The target is protein-glutamine gamma-glutamyltransferase from Bacillales, possibly just one domain of it.

Target sequence: MIMVNGQSVTPEDLSKIIKDKEQRAIVKTMVKQTITYEYPSMDELIFELNFRANTMKAASQLDKSGVKFTTFTYAFPNKKYWRRLPNGGFLLKSDTKPSTAILDILKNGKLYAFECSTAIAIVLYIATLYSIGPELFNLYFKRLYLFDWQFDEDLPVFPKEGDDFIPGDVLHFNNPDFDPKQPHWRAENVIYFGDDKYYGHGVGIRNASTIIKFLNTKRKPEPTQSAYLMQQITRPVYRSLFLLTLQN

Starting nanobody, numbered sequentially along the chain: QVQLVESGGGLVQAGGSLRLSCAASRREFSDLAAAWFRQAPGKEREFVAKISKRGRSITYGDSVKGRFTISRDNAEYLVYLQMDSLKPEDTAVYYCAAGPSGSRSVPEEFFEYWGQGTQVTVSS

This is the structural model for those sequences.
Amino acid sequence: MIMVNGQSVTPEDLSKIIKDKEQRAIVKTMVKQTITYEYPSMDELIFELNFRANTMKAASQLDKSGVKFTTFTYAFPNKKYWRRLPNGGFLLKSDTKPSTAILDILKNGKLYAFECSTAIAIVLYIATLYSIGPELFNLYFKRLYLFDWQFDEDLPVFPKEGDDFIPGDVLHFNNPDFDPKQPHWRAENVIYFGDDKYYGHGVGIRNASTIIKFLNTKRKPEPTQSAYLMQQITRPVYRSLFLLTLQN
Amino acid sequence: QVQLVESGGGLVQAGGSLRLSCAASRREFSDLAAAWFRQAPGKEREFVAKISKRGRSITYGDSVKGRFTISRDNAEYLVYLQMDSLKPEDTAVYYCAAGPSGSRSVPEEFFEYWGQGTQVTVSS
Repeated sequence: MIMVNGQSVTPEDLSKIIKDKEQRAIVKTMVKQTITYEYPSMDELIFELNFRANTMKAASQLDKSGVKFTTFTYAFPNKKYWRRLPNGGFLLKSDTKPSTAILDILKNGKLYAFECSTAIAIVLYIATLYSIGPELFNLYFKRLYLFDWQFDEDLPVFPKEGDDFIPGDVLHFNNPDFDPKQPHWRAENVIYFGDDKYYGHGVGIRNASTIIKFLNTKRKPEPTQSAYLMQQITRPVYRSLFLLTLQN
Repeated sequence: QVQLVESGGGLVQAGGSLRLSCAASRREFSDLAAAWFRQAPGKEREFVAKISKRGRSITYGDSVKGRFTISRDNAEYLVYLQMDSLKPEDTAVYYCAAGPSGSRSVPEEFFEYWGQGTQVTVSS
């Protein structure tokens, strides 16, 4: 159920306001869940729907960008905009616009290599740029740091236990019998597109059975456990991001 | 461009307290994480504490956890280090530093701006 300003709203009610097919599909998924999703205003609901759509758009663009998969040890960025730290993180250079540097990853993808958690951070930063615009993005995210599961305080991102998967969610595959010689295949972090479609850096846009089959090829000898999709969901705090758009 | 100036150092007896302040020259400081480092004679510089730009995330070095408290006042461009239960081992030059807020990492190269330091001496 979706509640806006304390009132239940139907997909039919929302279809009078929301014309975008992808946003309508997100709403249809939300109303099928047993959880009630509550919003103080229609603008806040629409912001979340738009952010989720932009997350999937950013993931698709990153998948096509020519970016390479590697470990932290061998990670590299375009040195024009980013300084590589010894831990493999990328620190935005002084006097560089954050929006220019984050979009360069899409434009010049073959100048970048990173692992899957950093890819999720990049996707969520690009989605933020698309959702709040370059002026606000450059105001709030002046000194970007791209490393693993690290997020700027103005992009708060948290995991929860649950199975209410909605398009735009970050989901997690676990590989409990992963080969210890290749520990980066212990898990795969993905963007959920709906309809059994997931973006994973290093694997592309695939269904769950294909991702599980791939991770199972990365197990130790004589494995006893299959990879699986976890009941863990990682989401930005959409309200915090919406409030940035209200601060002029 | 951001200039950082530490103050509040001095001589104190073991078990005593001091409060260090770091004043920034520009409002851009409120967009940065702030940290305290220290360096004793003949030793490498050691991480002490870090506070995120909005103060919602705080990290302490193991040797000071439970005894030191970092805080900030963004309206006045200030960061504080409250040091309680001081030990002779806390004797060092204390440096204020600032850098990007989105990291839990604390290596020195992460921080772009540094103060000149203030001496803290803890006597037995």

Every structure and effect described here is a computed prediction, with no binding measurements behind it.

## Variant 1: position 52

Ser52Arg, in the binder's CDR2, ranks lower than the starting sequence, which stays on as the parent. Serine hydrogen-bonds to the target's Glu153. Arginine might seem a natural partner for glutamate, but the variant yields no reliable model of the complex. Perhaps the long side chain does not fit where serine does.

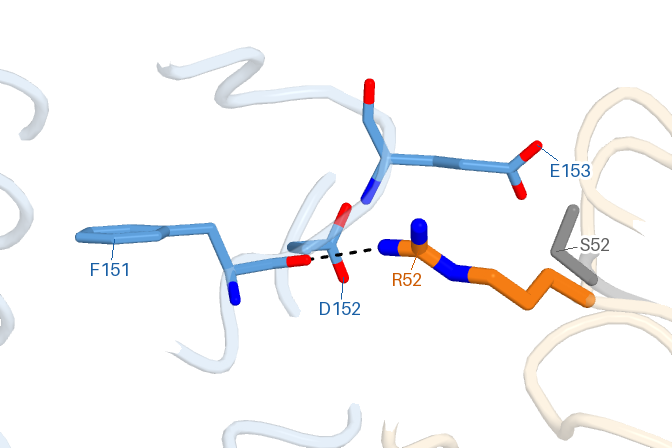
Ser52Arg near the target's Phe151, Asp152 and Glu153, with the old side chain in gray, the new one in orange and target residues in blue. Throughout, dashed lines are the polar contacts of just the one model drawn; some don't hold up in repeat predictions, and the text doesn't count them.

## Variant 2: position 112

With Glu112Gln in CDR3, the binder is predicted to bind worse, and the mutation is dropped. Glutamate forms a salt bridge with the target's Arg143. Glutamine keeps nearly the same shape without the charge, so the charge probably matters, although the new complex is too uncertain to inspect.

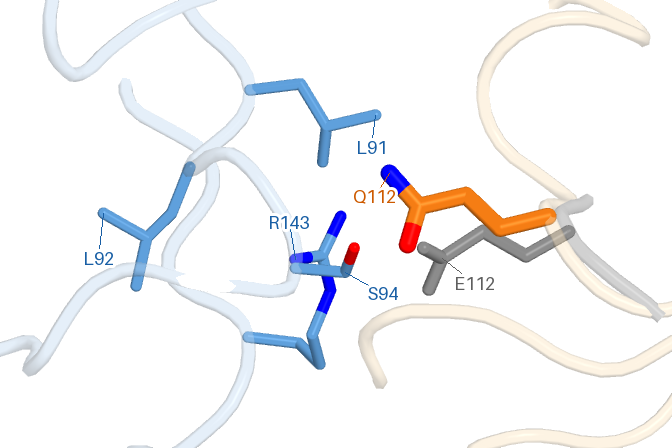
Glu112Gln with the target's Leu91, Leu92, Ser94 and Arg143.

## Variant 3: positions 54, 55, 101 and 105

Arg54Thr and Gly55Pro in CDR2, with Ser101Gly and Ser105Ala in CDR3, rank lower and are set aside. In the parent sequence, Arg54 lies against the target's Glu153 and Asp154 and forms a salt bridge with the latter. The other replaced residues make little or no contact. Losing that bridge or stiffening the loop with proline could each hurt, but no dependable binding arrangement emerges to separate these possibilities.

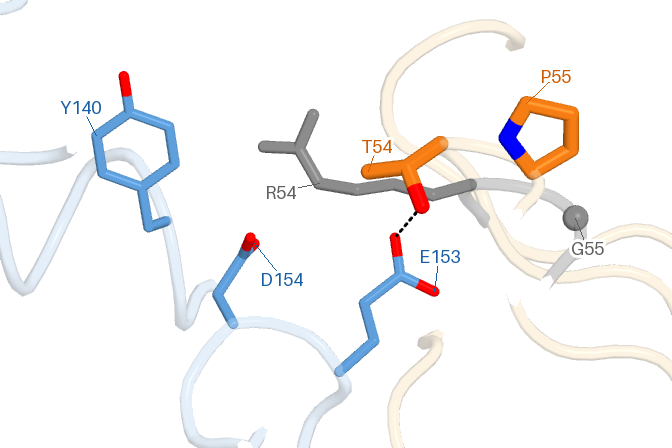
Arg54Thr and Gly55Pro beside the target's Tyr140, Glu153 and Asp154.

## Variant 4: positions 57, 103, 105 and 110

The combination of Ser57Tyr, Ser103Thr, Ser105Thr and Phe110Tyr ranks higher and becomes the parent sequence. In CDR2, Ser57 only grazes the target's Glu153, whereas tyrosine rests against it and the target's Phe158. In CDR3, Thr103 trades contact with the target's Tyr145 for a backbone-to-backbone hydrogen bond with its Phe151, and Thr105 comes just within reach of its Gln150. Residue 110 moves from the target's Leu85 and Tyr145 to its Asn87. The added surface and backbone pairing are plausible benefits, but no single mutation can take the credit.

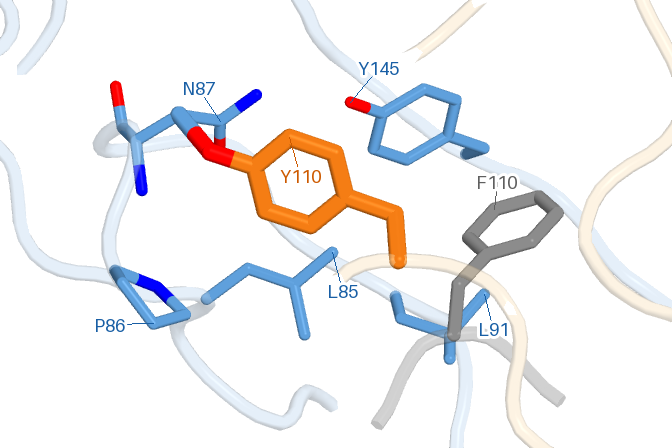
Phe110Tyr among the target's Leu85, Pro86, Asn87, Leu91 and Tyr145.

## Variant 5: position 110

Tyr110Val is predicted to bind better and is carried forward. The binder's tyrosine leans on the target's Asn87, while valine sits against the ring of the target's Tyr145. A compact, nonpolar side chain seems to suit this spot. A mutation from a successful group, as this one shows, can still be improved upon.

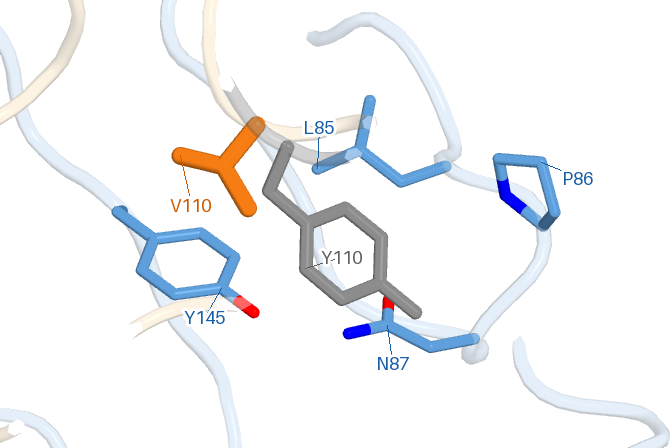
Tyr110Val with the target's Leu85, Pro86, Asn87 and Tyr145.

## Variant 6: positions 100 and 109

Pro100Gly and Glu109Tyr, both in CDR3, together rank higher, giving a new parent sequence. Glu109 contacts only the target's Pro86. Tyrosine spreads across the target's Leu85, Pro86 and Asn87, hydrogen-bonding to the Asn87 backbone and, through its own backbone, to the target's Arg83. Gly100 gives up most of proline's contact with the target's Leu91 and Tyr145.

Elsewhere, the binder's Ser101 now bonds to the backbone of the target's Arg143 and meets its Asp152, and the binder's Thr103 reaches the target's Glu153. The binder's Glu112 loses a salt bridge to the target's Arg83. Glycine may let the loop settle while tyrosine covers more surface, though their shares are unresolved.

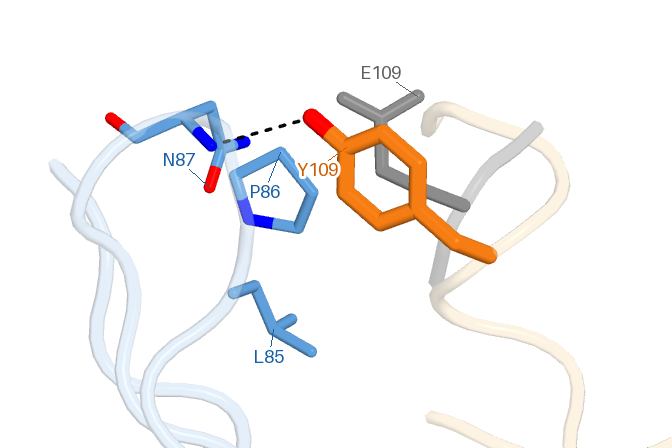
Glu109Tyr beside the target's Leu85, Pro86 and Asn87.

## Variant 7: positions 56, 107, 109 and 112

A variant carrying Arg56Gly, Pro107Ser, Tyr109Val and Glu112Tyr ranks far lower and is discarded. Val109 only brushes the target loop that tyrosine covers. Tyr112 lies against the target's Leu91 and Arg143 and bonds to its Leu92 backbone, but cannot form a salt bridge. Gly56 keeps a backbone bond to the target's Glu153 without arginine's side-chain contact, and Ser107 loses proline's faint contacts. Weakening several attachment points at once probably outweighs what Tyr112 adds.

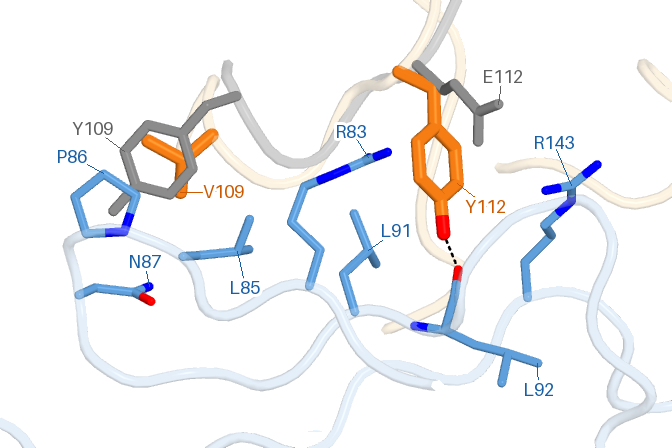
Glu112Tyr and Tyr109Val with the target's Arg83, Leu85, Pro86, Asn87, Leu91, Leu92 and Arg143.

## Variant 8: positions 54 and 109

Predicted binding is much worse with Arg54Ser and Tyr109Lys, so the parent sequence stands. Ser54 hydrogen-bonds to the target's Glu153 but loses arginine's salt bridge with its Asp154. Lys109 retains only the contact with the target's Pro86. The binder's Arg56 exchanges its earlier contacts with the target's Glu153 for a salt bridge, which apparently cannot make up for losses in both loops.

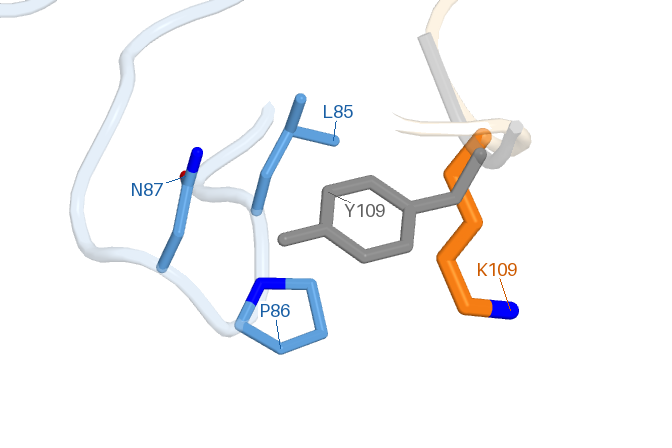
Tyr109Lys near the target's Leu85, Pro86 and Asn87.

## Variant 9: positions 31 and 110

Asp31Met in CDR1, paired with Val110Phe, ranks far lower and is not kept. Methionine touches the target's Tyr140 and Lys142 but lacks aspartate's salt bridge to that lysine. Phe110 leaves the target's Tyr145 for its Leu85 and Leu91. The binder's Ser101 and Thr103 also lose contact with the target's Asp152 and Glu153, respectively. The larger ring may displace CDR3, although either mutation could contribute.

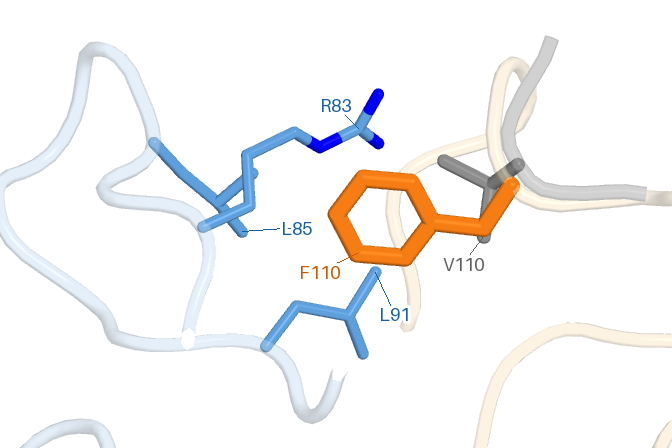
Val110Phe with the target's Arg83, Leu85 and Leu91, the old binder overlaid on the new pose.

## Variant 10: positions 31, 104, 106 and 113

Asp31Ser, Arg104Glu, Val106Asn and Tyr113Gly are together predicted to bind worse, leaving the parent sequence unchanged. Ser31 still touches the target's Lys142, without a salt bridge. Glu104 and Asn106 largely lose the contacts that arginine and valine make with the target's Gln150 and Tyr145, respectively, and Gly113 gives up an already marginal contact. The binder's Ser101 and Thr105 lose hydrogen bonds too, suggesting that CDR3 loosens as a whole.

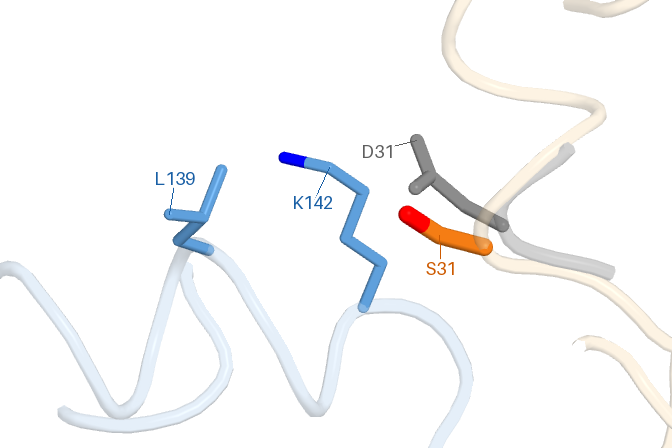
Asp31Ser beside the target's Leu139 and Lys142.

## Variant 11: positions 32, 53, 107 and 110

With Leu32Gln, Lys53Ser, Pro107Asn and Val110Ile, the variant ranks much lower and is rejected. The binder's Lys53 forms salt bridges with the target's Asp152 and Asp154 and bonds to its Tyr140 backbone; serine bonds only to the target's Glu153. Gln32 loses leucine's contact with the target's Arg143, Ile110 slips off its Tyr145, and Asn107 stays peripheral. Removing a positive charge from such an acidic patch is a likely cost, though it is not tested alone.

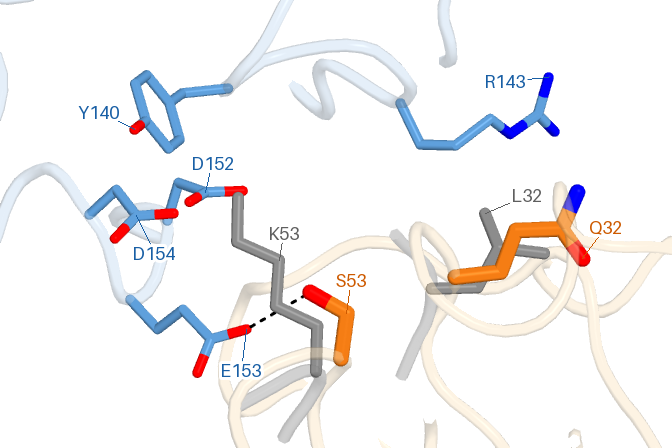
Lys53Ser and Leu32Gln with the target's Tyr140, Arg143, Asp152, Glu153 and Asp154.

## Variant 12: position 31

Asp31Tyr ranks about level with the parent sequence, which is retained. The salt bridge to the target's Lys142 disappears, but the ring lies along the target's Leu139, Tyr140 and Lys142, and the binder's Glu28 gains a salt bridge with the target's Arg143. These gains may balance the loss. The original bridge therefore looks replaceable, and its absence alone may not explain variants 9 and 10.

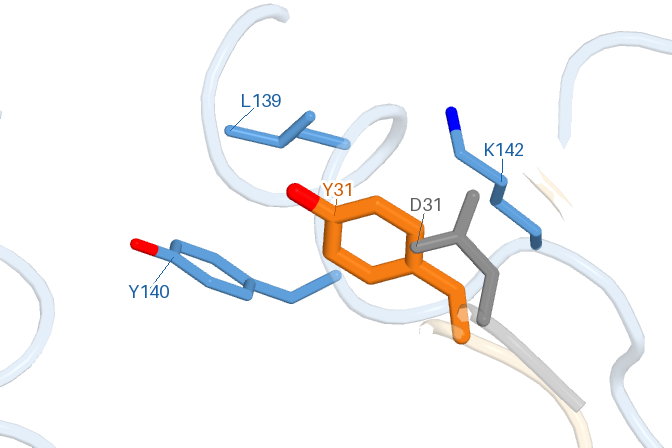
Asp31Tyr with the target's Leu139, Tyr140 and Lys142.

## Variant 13: position 110

Val110Lys is predicted to bind far worse and goes no further. Valine rests on the target's Tyr145, but with lysine the complex cannot be modelled with confidence. A long, charged side chain is presumably a poor match for the largely nonpolar surface around the target's Leu85 and Tyr145.

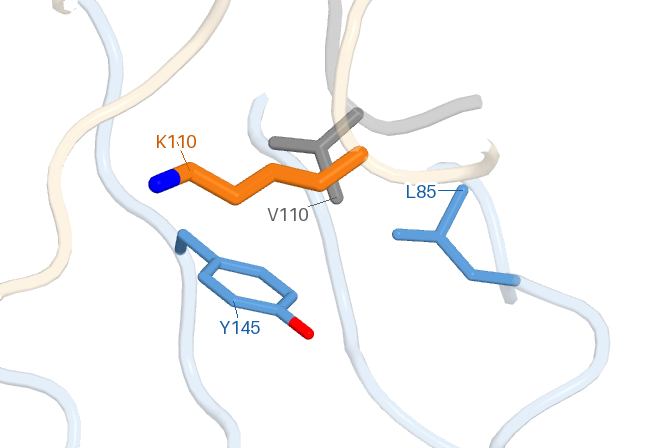
Val110Lys near the target's Leu85 and Tyr145.

## Variant 14: positions 31, 52, 100 and 109

The set Asp31Arg, Ser52Phe, Gly100Ser and Tyr109Asp ranks far below the parent sequence and is dropped. Arg31 contacts the target's Leu139 and Tyr140 instead of its like-charged Lys142. Phe52 touches the target's Glu153 but cannot supply serine's hydrogen bond. Ser100 bonds to the backbone of the target's Arg143, while the binder's Ser101 loses its own bond there. Asp109 keeps the links to the target's Arg83 and Leu85 but lets go of its Pro86 and Asn87. The cost may well be shared.

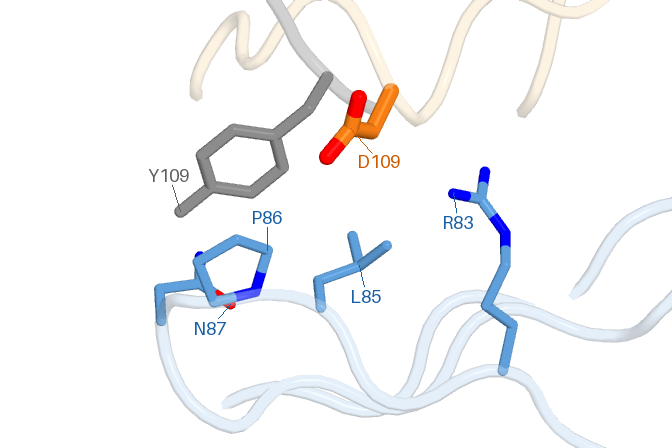
Tyr109Asp with the target's Arg83, Leu85, Pro86 and Asn87.

## Variant 15: position 109

On its own, Tyr109Lys ranks lower, so tyrosine stays. Lysine touches only the target's Pro86, giving up contact with its Leu85 and the hydrogen bonds to its Arg83 and Asn87. This supports a real contribution from the tyrosine. The drop is smaller than in variant 8, which implies that Arg54Ser adds a penalty there.

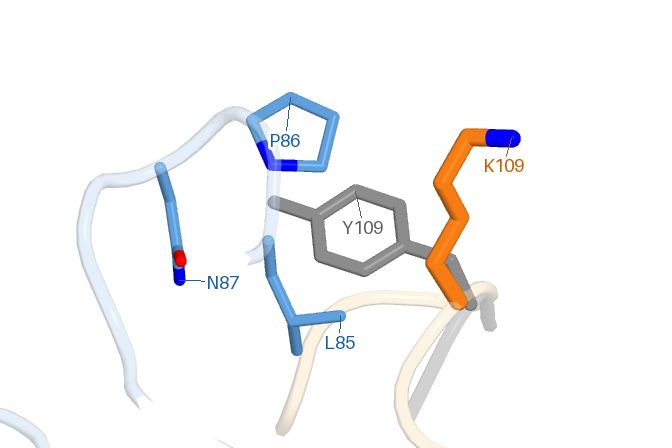
Tyr109Lys beside the target's Leu85, Pro86 and Asn87.

## Variant 16: positions 52, 57, 101 and 104

Ser52Ala, Tyr57Leu, Ser101Ile and Arg104Thr yield a variant predicted to bind worse, and none is adopted. Ala52 and Ile101 still touch the target's Glu153 and Asp152, respectively, but lack the hydroxyls that bond to its Glu153 and Arg143 backbone. Leu57 gains a backbone bond to the target's Glu153, and Thr104 bonds to its Gln150, while the binder's Lys53 and Thr105 lose backbone bonds. With gains and losses so mixed, the contacts do not clearly explain the result.

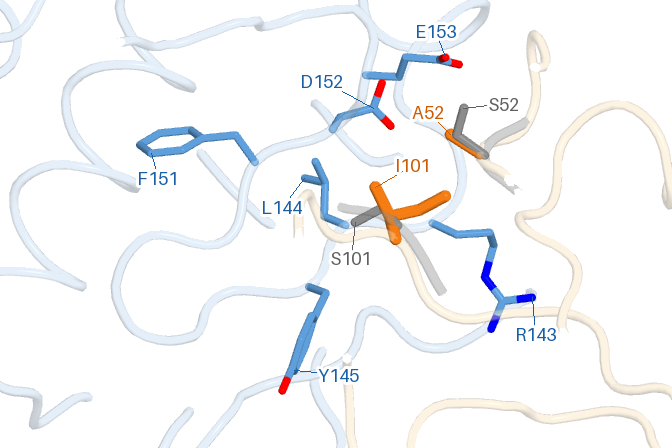
Ser101Ile and Ser52Ala with the target's Arg143, Leu144, Tyr145, Phe151, Asp152 and Glu153.

## The resulting design

The best design is variant 6, which differs from the start by Ser57Tyr, Pro100Gly, Ser103Thr, Ser105Thr, Glu109Tyr and Phe110Val. It ranks far higher than the starting nanobody, and its interface is predicted with moderate confidence.

Final sequence: QVQLVESGGGLVQAGGSLRLSCAASRREFSDLAAAWFRQAPGKEREFVAKISKRGRYITYGDSVKGRFTISRDNAEYLVYLQMDSLKPEDTAVYYCAAGGSGTRTVPEYVFEYWGQGTQVTVSS

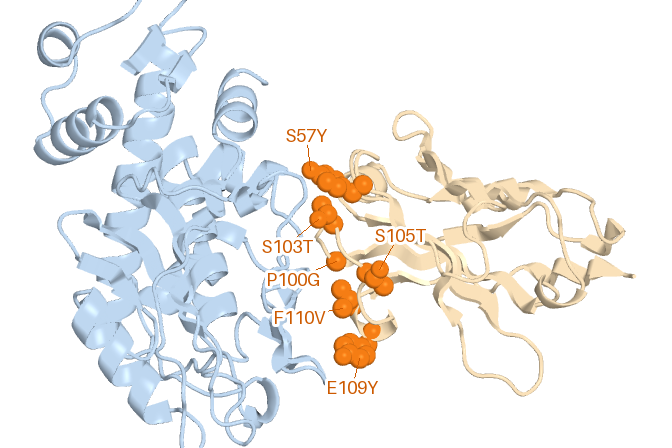
The whole final complex, with the target in pale blue, the binder in pale orange and side chains that differ from the start as orange spheres.

## What this target wants

Against the target's acidic Asp152, Glu153 and Asp154, the predictions favor a CDR2 with positive charges at 53 and 54 and a small hydrogen-bonding serine at 52, supported by Arg56 and Tyr57. Placement matters, since arginine at 52 ranks lower. The evidence for Lys53, Arg56 and Tyr57 comes only from combined mutations.

In CDR3, single mutations give the clearest predicted preferences: tyrosine at 109 to cover the target's Leu85 to Asn87, compact nonpolar valine at 110 against its Tyr145, and a negative charge at 112 facing its Arg143. More tentatively, the models favor Gly100 with small polar residues at 101, 103 and 105, which hydrogen-bond to the target, and Val106 beside the target's Tyr145. In CDR1, Leu32 rests on the target's Arg143, while position 31 accepts either aspartate or tyrosine.

The predictions argue against lysine at 109 or 110, neutralizing Glu112, and stripping the positive charges from 53 and 54. They also suggest caution with bulky side chains at 52 and 110.